# Side-chain swaps in a minibinder against a Pseudomonas protein

The target was the phage tail assembly chaperone-like domain-containing protein from Pseudomonas.

Target sequence: MVNGENMTTYYYSAATSGFYNSDDHSELPGDVVEIGKELLDQLVLGNSTGLIIVPDGKGLPICVSRESLMSDDDLAGTIRQRRDSLLAESDWVSLRANETGKAVPATWLAYRTALRDLPSQAGWPRNIEWPTAPST

Starting minibinder sequence: SYEEIYRLKDELMSGEGLSLREKVEKVFELLDLFSSFSPKIRKKAEELIKKIRAAEEDRKKLEERVKEAKVFITYVYYLPVPPKPPQ

Structure prediction before any mutation:
């Protein structure tokens, strides 16, 4: 018995960074490699959680972290931008303290100090620990 | 537009601090945009929208349906030749 539903074949092309399959694409780049449906699903899932799909040295697709593709300087710049955003988002704590004549709560002071001191961590910039914002 | 699709996909997949409701909203926007690409994509997008709406009262099912939709969105996004923009 012919089972046409089981005959879909999947491919990856490093040159186009694209996925192809036998049902939808009649022409394929010359560099395609065949991949299993399970691998395709795993790669797509990884990308959906923030990983990046790139070819390995054999042209096969793998998932890697965004950080692994960045230079130390670029990564540090990205972290500083996020740090500056988190500081700006928490500026209200200082404004409220000033308006009410009260000190900045110790937990918020520690959080903002830890943000400012991120570049001083031993693992900077590849292995840092982000402080956690207080719940209130 | 392709710029809107890129932005929405990046926001959805980067995962920074989105609530489940916010994820559903971005999923719906992306599926609606994809619905103009082809009848095959439209049919799948409509099926996913129906599944998500049917799961709205069950957080566990809703999370599962959103995950399913994110996989489809990623697959369409990585098609080797994106559909021509509407003109």
């Amino acid at each position: 018995m012919v089972n046409g539903e089981n005959m879909t074949t999947y491919y990856y092309s490093a040159a186009t960074s694209g996925f192809y399959n036998s049902d939808d694409h009649s022409e394929l780049p010359g560099d395609v490699v065949e991949i299993g449906k399970e691998l395709l699903d795993q790669l797509v899932l990884g990308n959906s959680t923030g990983l990046i799909i790139v070819p390995d040295g054999k042209g096969l697709p793998i998932c890697v972290s965004r950080e692994s593709l960045m230079s130390d300087d670029d990564l540090a710049g990205t972290i500083r931008q996020r740090r500056d955003s988190l500081l700006a988002e928490s500026d209200w704590v200082s404004l409220r303290a000033n308006e009410t004549g009260k000190a900045v709560p110790a937990t918020w002071l520690a959080y903002r100090t830890a943000l400012r001191d991120l570049p001083s961590q031993a693992g900077w910039p590849r292995n840092i620990e982000w402080p956690t914002a207080p719940s209130t | 537009s392709y710029e809107e699709i890129y932005r929405l996909k990046d926001e959805l997949m980067s995962g920074e601090g989105l609530s489940l409701r916010e994820k559903v909203e971005k999923v719906f926007e992306l599926l609606d945009l994809f619905s103009s690409f082809s009848p095959k994509i439209r049919k799948k997008a409509e099926e996913l929208i129906k599944k998500i709406r049917a799961a709205e009262e069950d957080r566990k099912k809703l999370e599962e349906r959103v995950k399913e939709a994110k996989v489809f969105i990623t697959y369409v996004y990585y098609l080797p030749v994106p559909p021509k923009p509407p003109q």

All structures and effects on binding were computed, and none was tested by experiment.

Trial 1. The starting binder, serving as the template, received leucine in place of both Lys9 (helix 1) and Lys40 (helix 3). Predicted binding was weaker. The swaps traded two positive charges for hydrophobic surface, but neither design could be placed reliably on the target, so no contact explained the loss.

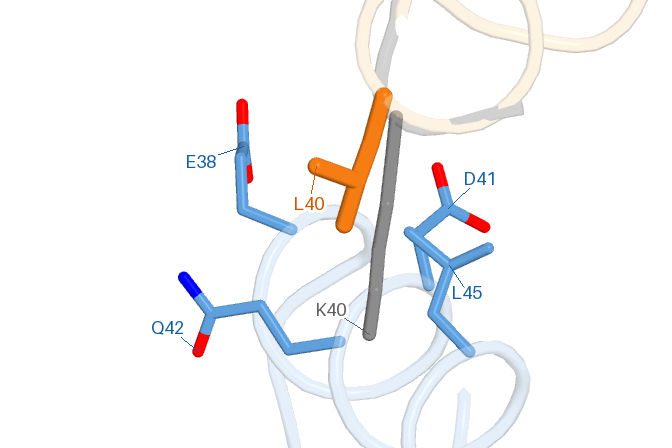
Leucine (orange) in place of binder Lys40 (gray), with target Glu38, Asp41, Gln42 and Leu45 (blue) and the old binder laid onto the new pose. Dashes in these pictures mark polar contacts in a single prediction; the discussion ignores those that don't recur across predictions.

Trial 2. Tyrosine in place of the binder's loop residue Glu16 was combined with tyrosine in place of Val71 and asparagine in place of Tyr78, both in helix 4. Predicted affinity decreased. Aromatic rings were added at two positions and removed from a third, and the binding mode remained uncertain.

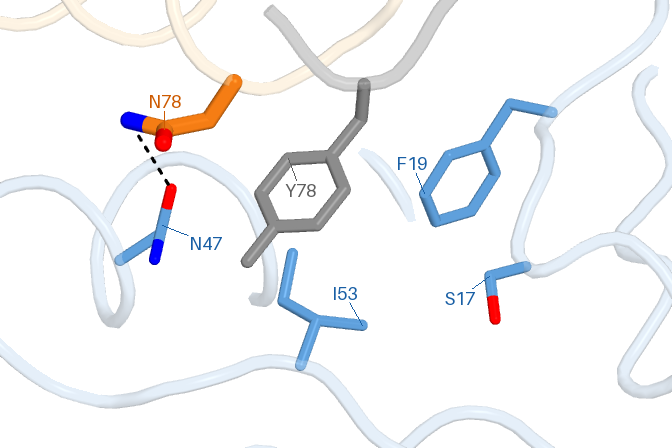
Asparagine in place of binder Tyr78, with target Ser17, Phe19, Asn47 and Ile53.

Trial 3. The binder received isoleucine in place of Lys40 and, in helix 4, leucine in place of Tyr75 and phenylalanine in place of Tyr78. The set was predicted to destabilize the complex. Removing a charge and two hydroxyl groups made the binder more hydrophobic without producing a defined interface.

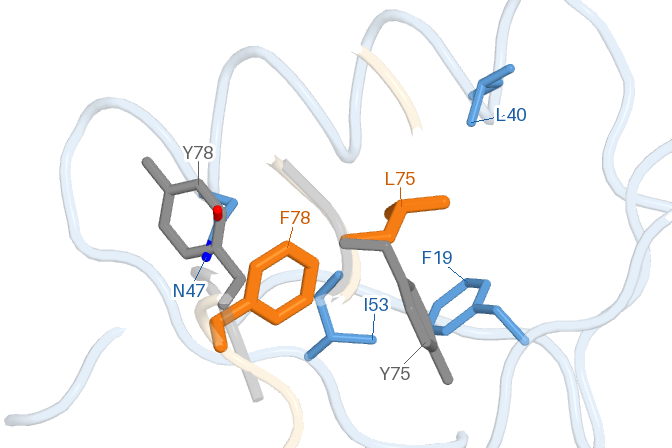
Phenylalanine and leucine in place of binder Tyr78 and Tyr75, superimposed, with target Phe19, Leu40, Asn47 and Ile53.

Trial 4. With serine in place of Met13 in binder helix 1, plus phenylalanine in place of Val71 and asparagine in place of Leu79 in helix 4, predicted binding weakened. Two hydrophobic side chains became polar and another grew bulkier. No dependable contacts showed which change mattered.

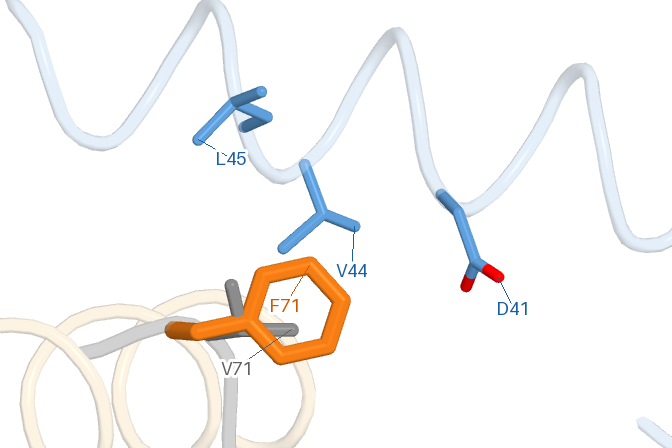
Phenylalanine in place of binder Val71, with target Asp41, Val44 and Leu45.

Trial 5. This variant carried phenylalanine in place of Met13, alanine in place of Glu16 and tyrosine in place of Lys67 (helix 4). Its predicted affinity was lower than the template's. With two charges gone and two rings added, the binder still had no clear position on the target.

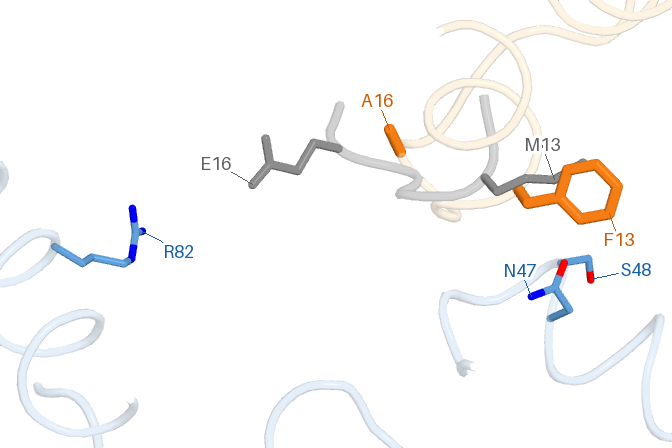
Phenylalanine and alanine in place of binder Met13 and Glu16, with target Asn47, Ser48 and Arg82.

Trial 6. Asparagine in place of Lys9, leucine in place of Glu16 and arginine in place of Tyr78 were together predicted to destabilize the complex. The binder became more positive and lost an aromatic ring from helix 4, but its placement was too uncertain to reveal a cause.

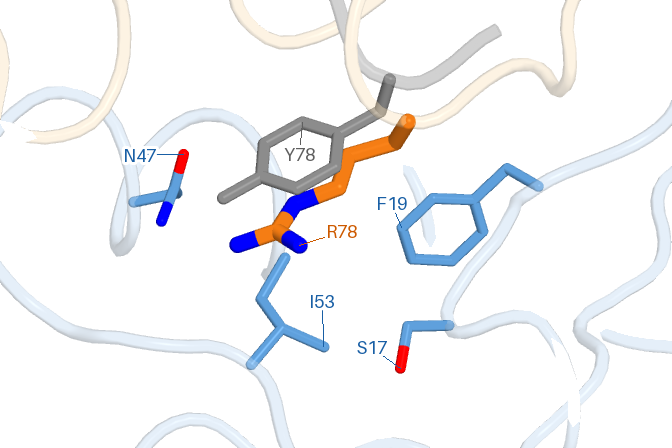
Arginine in place of binder Tyr78, with target Ser17, Phe19, Asn47 and Ile53.

Trial 7. Binder helix 1 received proline in place of Asp10, while helix 4 received alanine in place of Val71 and valine in place of Thr74. Predicted binding was weaker. Proline cannot donate a backbone hydrogen bond and may have disturbed helix 1, although no reliable interface was available to examine.

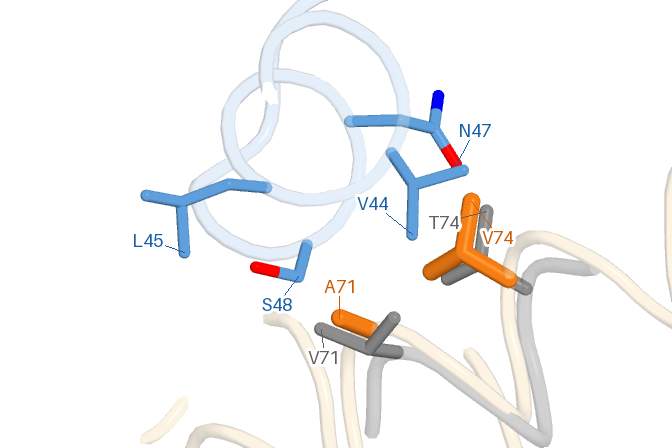
Valine and alanine in place of binder Thr74 and Val71, with target Val44, Leu45, Asn47 and Ser48.

Trial 8. The swaps were asparagine in place of Met13, tyrosine in place of Lys40 and tryptophan in place of Tyr78. Predicted affinity fell. Binder position 78 stayed aromatic but grew larger, and the fit of that ring could not be judged because the complex remained poorly defined.

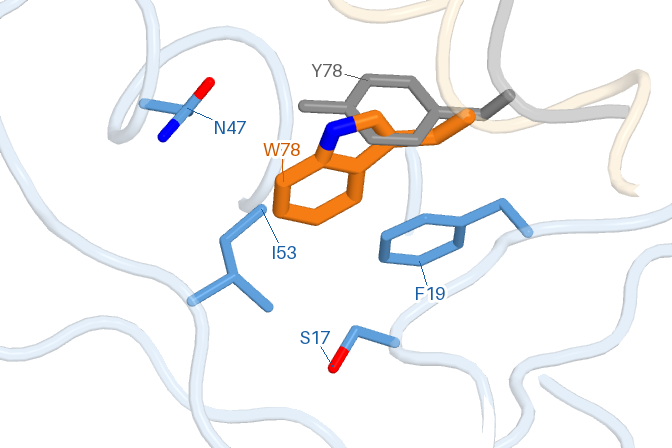
Tryptophan in place of binder Tyr78, with target Ser17, Phe19, Asn47 and Ile53.

Trial 9. Serine in place of Ala45 (binder helix 3), paired with proline in place of Val71, gave weaker predicted binding. Both new residues favor helices less than those they replaced, so the fold may have suffered. That inference rested on general chemistry, as no trustworthy contacts emerged.

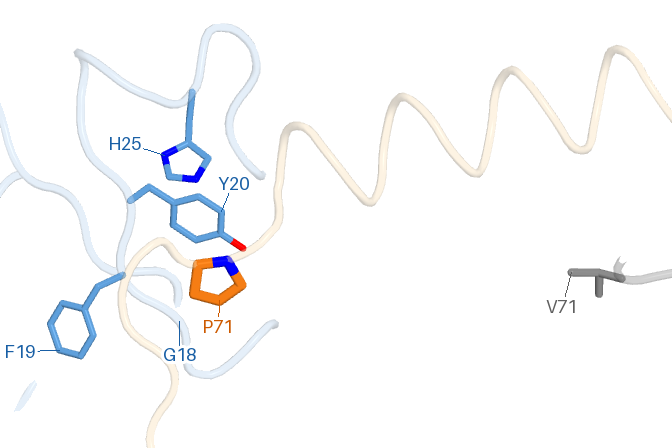
Proline in place of binder Val71, superimposed, with target Gly18, Phe19, Tyr20 and His25.

Trial 10. The template was given isoleucine in place of Lys9, tyrosine in place of Glu16 and lysine in place of Leu79. This combination was predicted to destabilize the complex. In effect, a positive charge moved from helix 1 to a hydrophobic position on helix 4 and the loop lost an acid. The interface stayed unresolved.

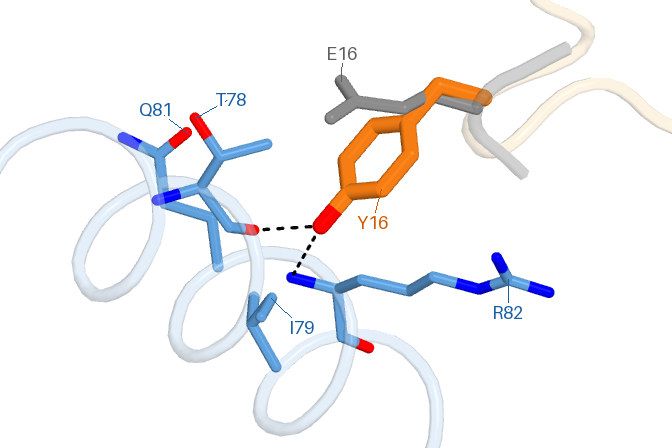
Tyrosine in place of binder Glu16, superimposed, with target Thr78, Ile79, Gln81 and Arg82.

Trial 11. With lysine in place of Met13 and glutamate in place of Lys70 (binder helix 4), predicted affinity decreased. One swap added a charge and the other reversed one, but neither could be matched with confidence to a partner on the target.

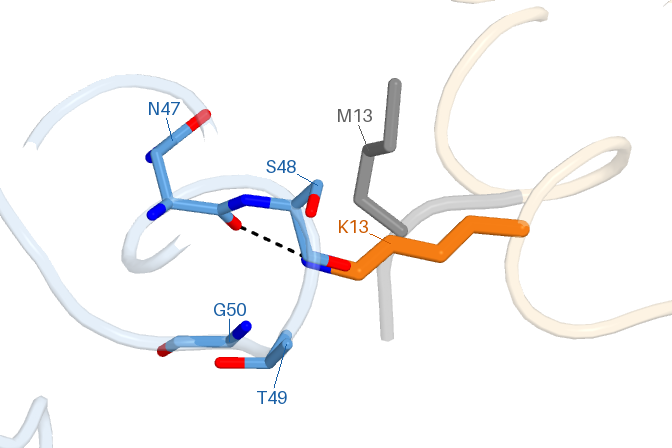
Lysine in place of binder Met13, with target Asn47, Ser48, Thr49 and Gly50.

Trial 12. The binder carried serine in place of Met13, lysine in place of Glu16 and histidine in place of Tyr75. Binding was predicted to be weaker. Two large side chains became smaller and more polar, and a loop charge was reversed. The modeled contacts were too uncertain to interpret.

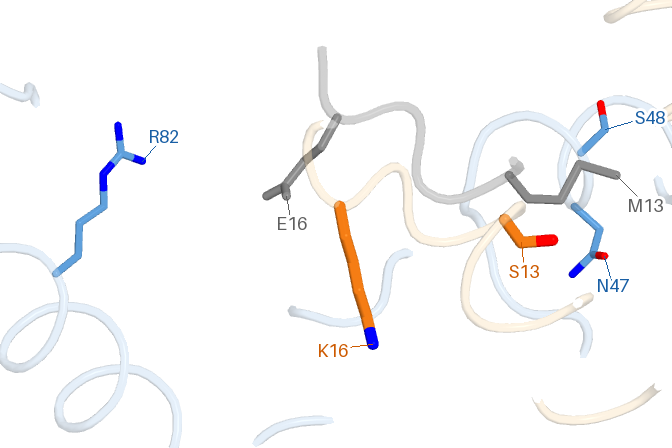
Serine and lysine in place of binder Met13 and Glu16, with target Asn47, Ser48 and Arg82.

Trial 13. Phenylalanine in place of Lys9 and leucine in place of Tyr75 lowered predicted affinity. Binder helix 1 gained a ring while helix 4 lost one, and no definite binding mode appeared. The starting sequence remained the template.

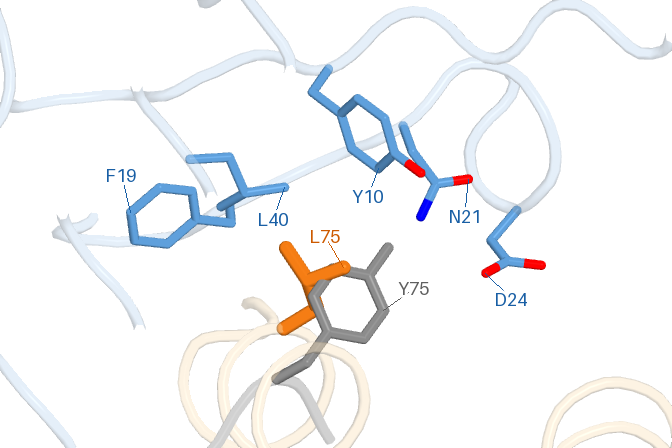
Leucine in place of binder Tyr75, with target Tyr10, Phe19, Asn21, Asp24 and Leu40.

Trial 14. The binder received isoleucine in place of Lys26 (helix 2) and alanine in place of Lys67 (helix 4). Predicted binding was stronger, and this variant became the template. The binder now took up a defined position, with helix 4 against the target. Neither Ile26 nor Ala67 touched the target consistently, so direct contacts did not explain the gain. Removing two positive charges, or adding helix-favoring alanine, may have helped indirectly, but the swaps were not tested separately.

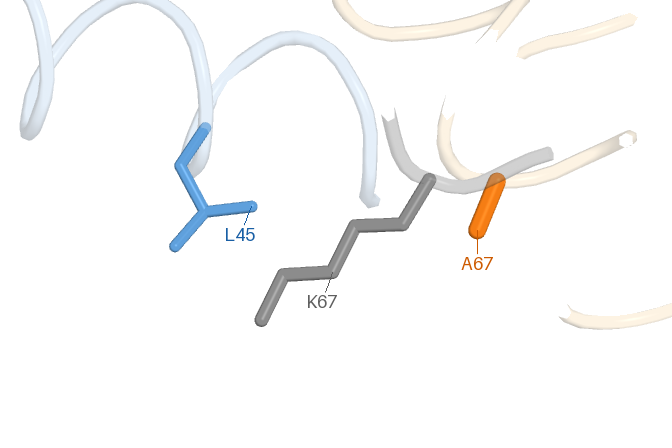
Alanine in place of binder Lys67, with target Leu45.

Trial 15. Aspartate in place of Tyr78 and valine in place of Pro80 were introduced at the end of binder helix 4. Predicted binding was far weaker, and the template was kept. In the template, Tyr78 lay against Phe19 and Ile53 on the target's strands, whereas Pro80 only grazed target His25. The variant no longer had a reliable position on the target. A short, charged aspartate would be a poor substitute for a ring covering two hydrophobic side chains, making it the likelier cause, although a contribution from the valine could not be excluded.

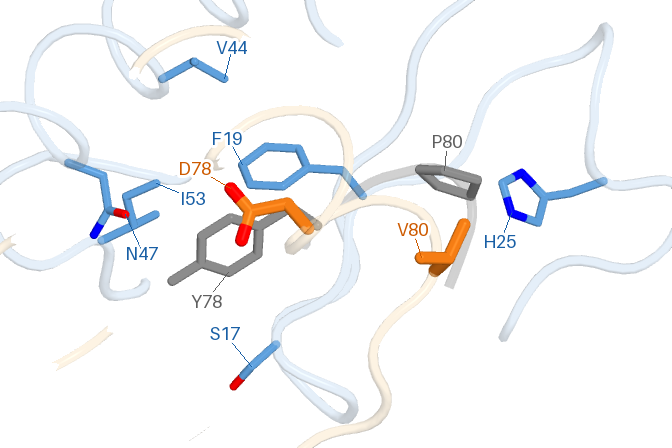
Aspartate and valine in place of binder Tyr78 and Pro80, superimposed, with target Phe19, His25, Asn47 and Ile53.

Trial 16. Binder helix 4 received leucine in place of Thr74 and phenylalanine in place of Leu79. Predicted affinity increased greatly, and both swaps entered the template. Thr74 had rested against Val44 and Asn47 on a target helix, and Leu74 kept those contacts while also reaching target Ser48. Leu79 had met only target Phe19, whereas Phe79 nestled among target Tyr10, Phe19, Tyr20, Asn21 and Leu40. The larger nonpolar side chains probably covered the site more fully, with phenylalanine well suited to its aromatic neighbors, though their separate shares were unknown. The gain came despite the loss of a hydrogen bond from binder Lys9 to target Asn47.

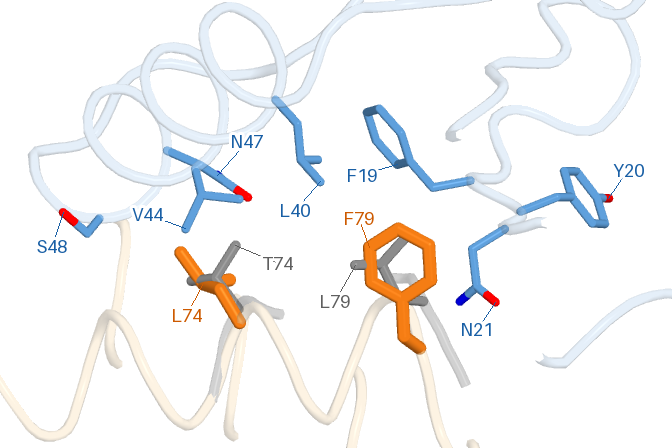
Phenylalanine and leucine in place of binder Leu79 and Thr74, with target Phe19, Tyr20, Asn21, Leu40, Val44, Asn47 and Ser48.

Trial 17. Isoleucine in place of both Arg65 and Val71 was combined with serine in place of Pro80, all in binder helix 4. The swaps were predicted to stabilize the complex and were retained. Val71 had only brushed target Val44 and Ser48, while the longer Ile71 packed against target Val44 and Leu45, a plausible hydrophobic match. Binder positions 65 and 80 had no persistent target contact before or after. Elsewhere, binder Phe79 gained packing and a backbone hydrogen bond with target His25, and binder Pro83 settled against target Thr16, perhaps because replacing Pro80 freed the nearby backbone. Binder Asp10 lost its salt bridge to target Arg66, and binder Met13 lost contact with target Ser48. No single swap could be credited with the net gain.

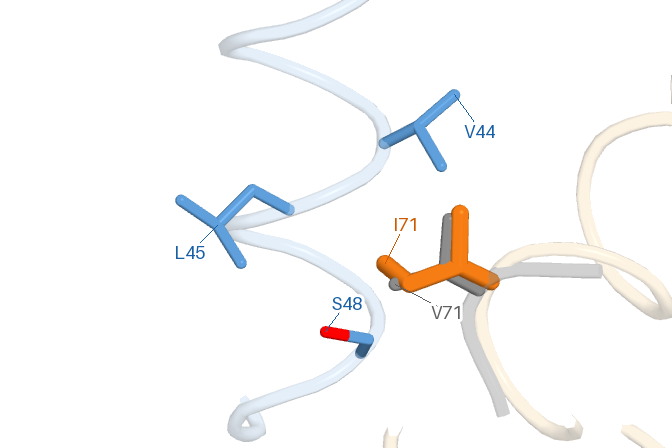
Isoleucine in place of binder Val71, with target Val44, Leu45 and Ser48.

The design from trial 17 was the best overall, with a confidently modeled interface and far stronger predicted binding than the start. It carried Ile26, Ile65, Ala67, Ile71, Leu74, Phe79 and Ser80.

Final minibinder sequence: SYEEIYRLKDELMSGEGLSLREKVEIVFELLDLFSSFSPKIRKKAEELIKKIRAAEEDRKKLEEIVAEAKIFILYVYYFSVPPKPPQ

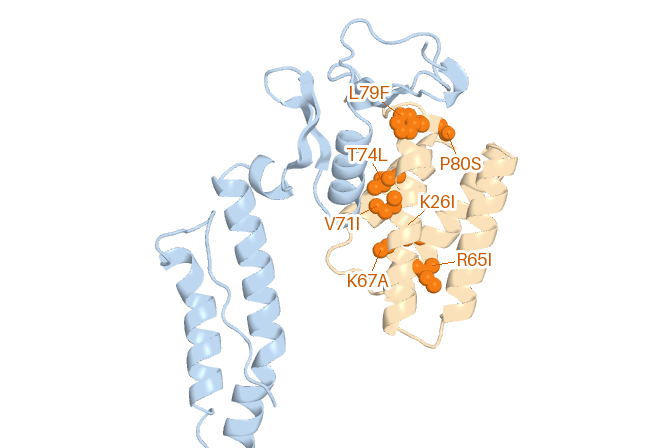
The final complex, with the target in pale blue, the binder in pale orange and side chains that differ from the start as orange spheres.

The predictions favored a binder whose helix 4 presented aliphatic side chains to the target's helix and aromatic rings to its strands. Binder Ile71 and Leu74 together covered target Val44, Leu45, Asn47 and Ser48. Binder Phe79 occupied the aromatic patch around target Tyr10, Phe19, Tyr20 and His25, and binder Pro83 extended the interface to target Thr16 and Gly18.

Three unchanged binder residues combined packing with hydrogen bonds. Lys70 lay against target Ser48 and bonded to its backbone. Tyr75 covered target Leu40 and Val44 while bonding to Asp41, and Tyr78 covered target Phe19 and Ile53 while bonding to Asn47. Every variant that replaced one of these three had weaker predicted binding, although always alongside other swaps and mostly on a template without a defined interface. Binder Glu16 remained near the like-charged target Glu67, but no trial showed a benefit from replacing it.

Overall, the predictions favored a long hydrogen-bond donor at binder position 70, medium-sized aliphatic side chains at 71 and 74, tyrosines at 75 and 78, and phenylalanine at 79. With the caution due to combined swaps, they argued against charged or small polar residues at 78 and 79, aromatic residues or alanine at 71, and new prolines within the helices.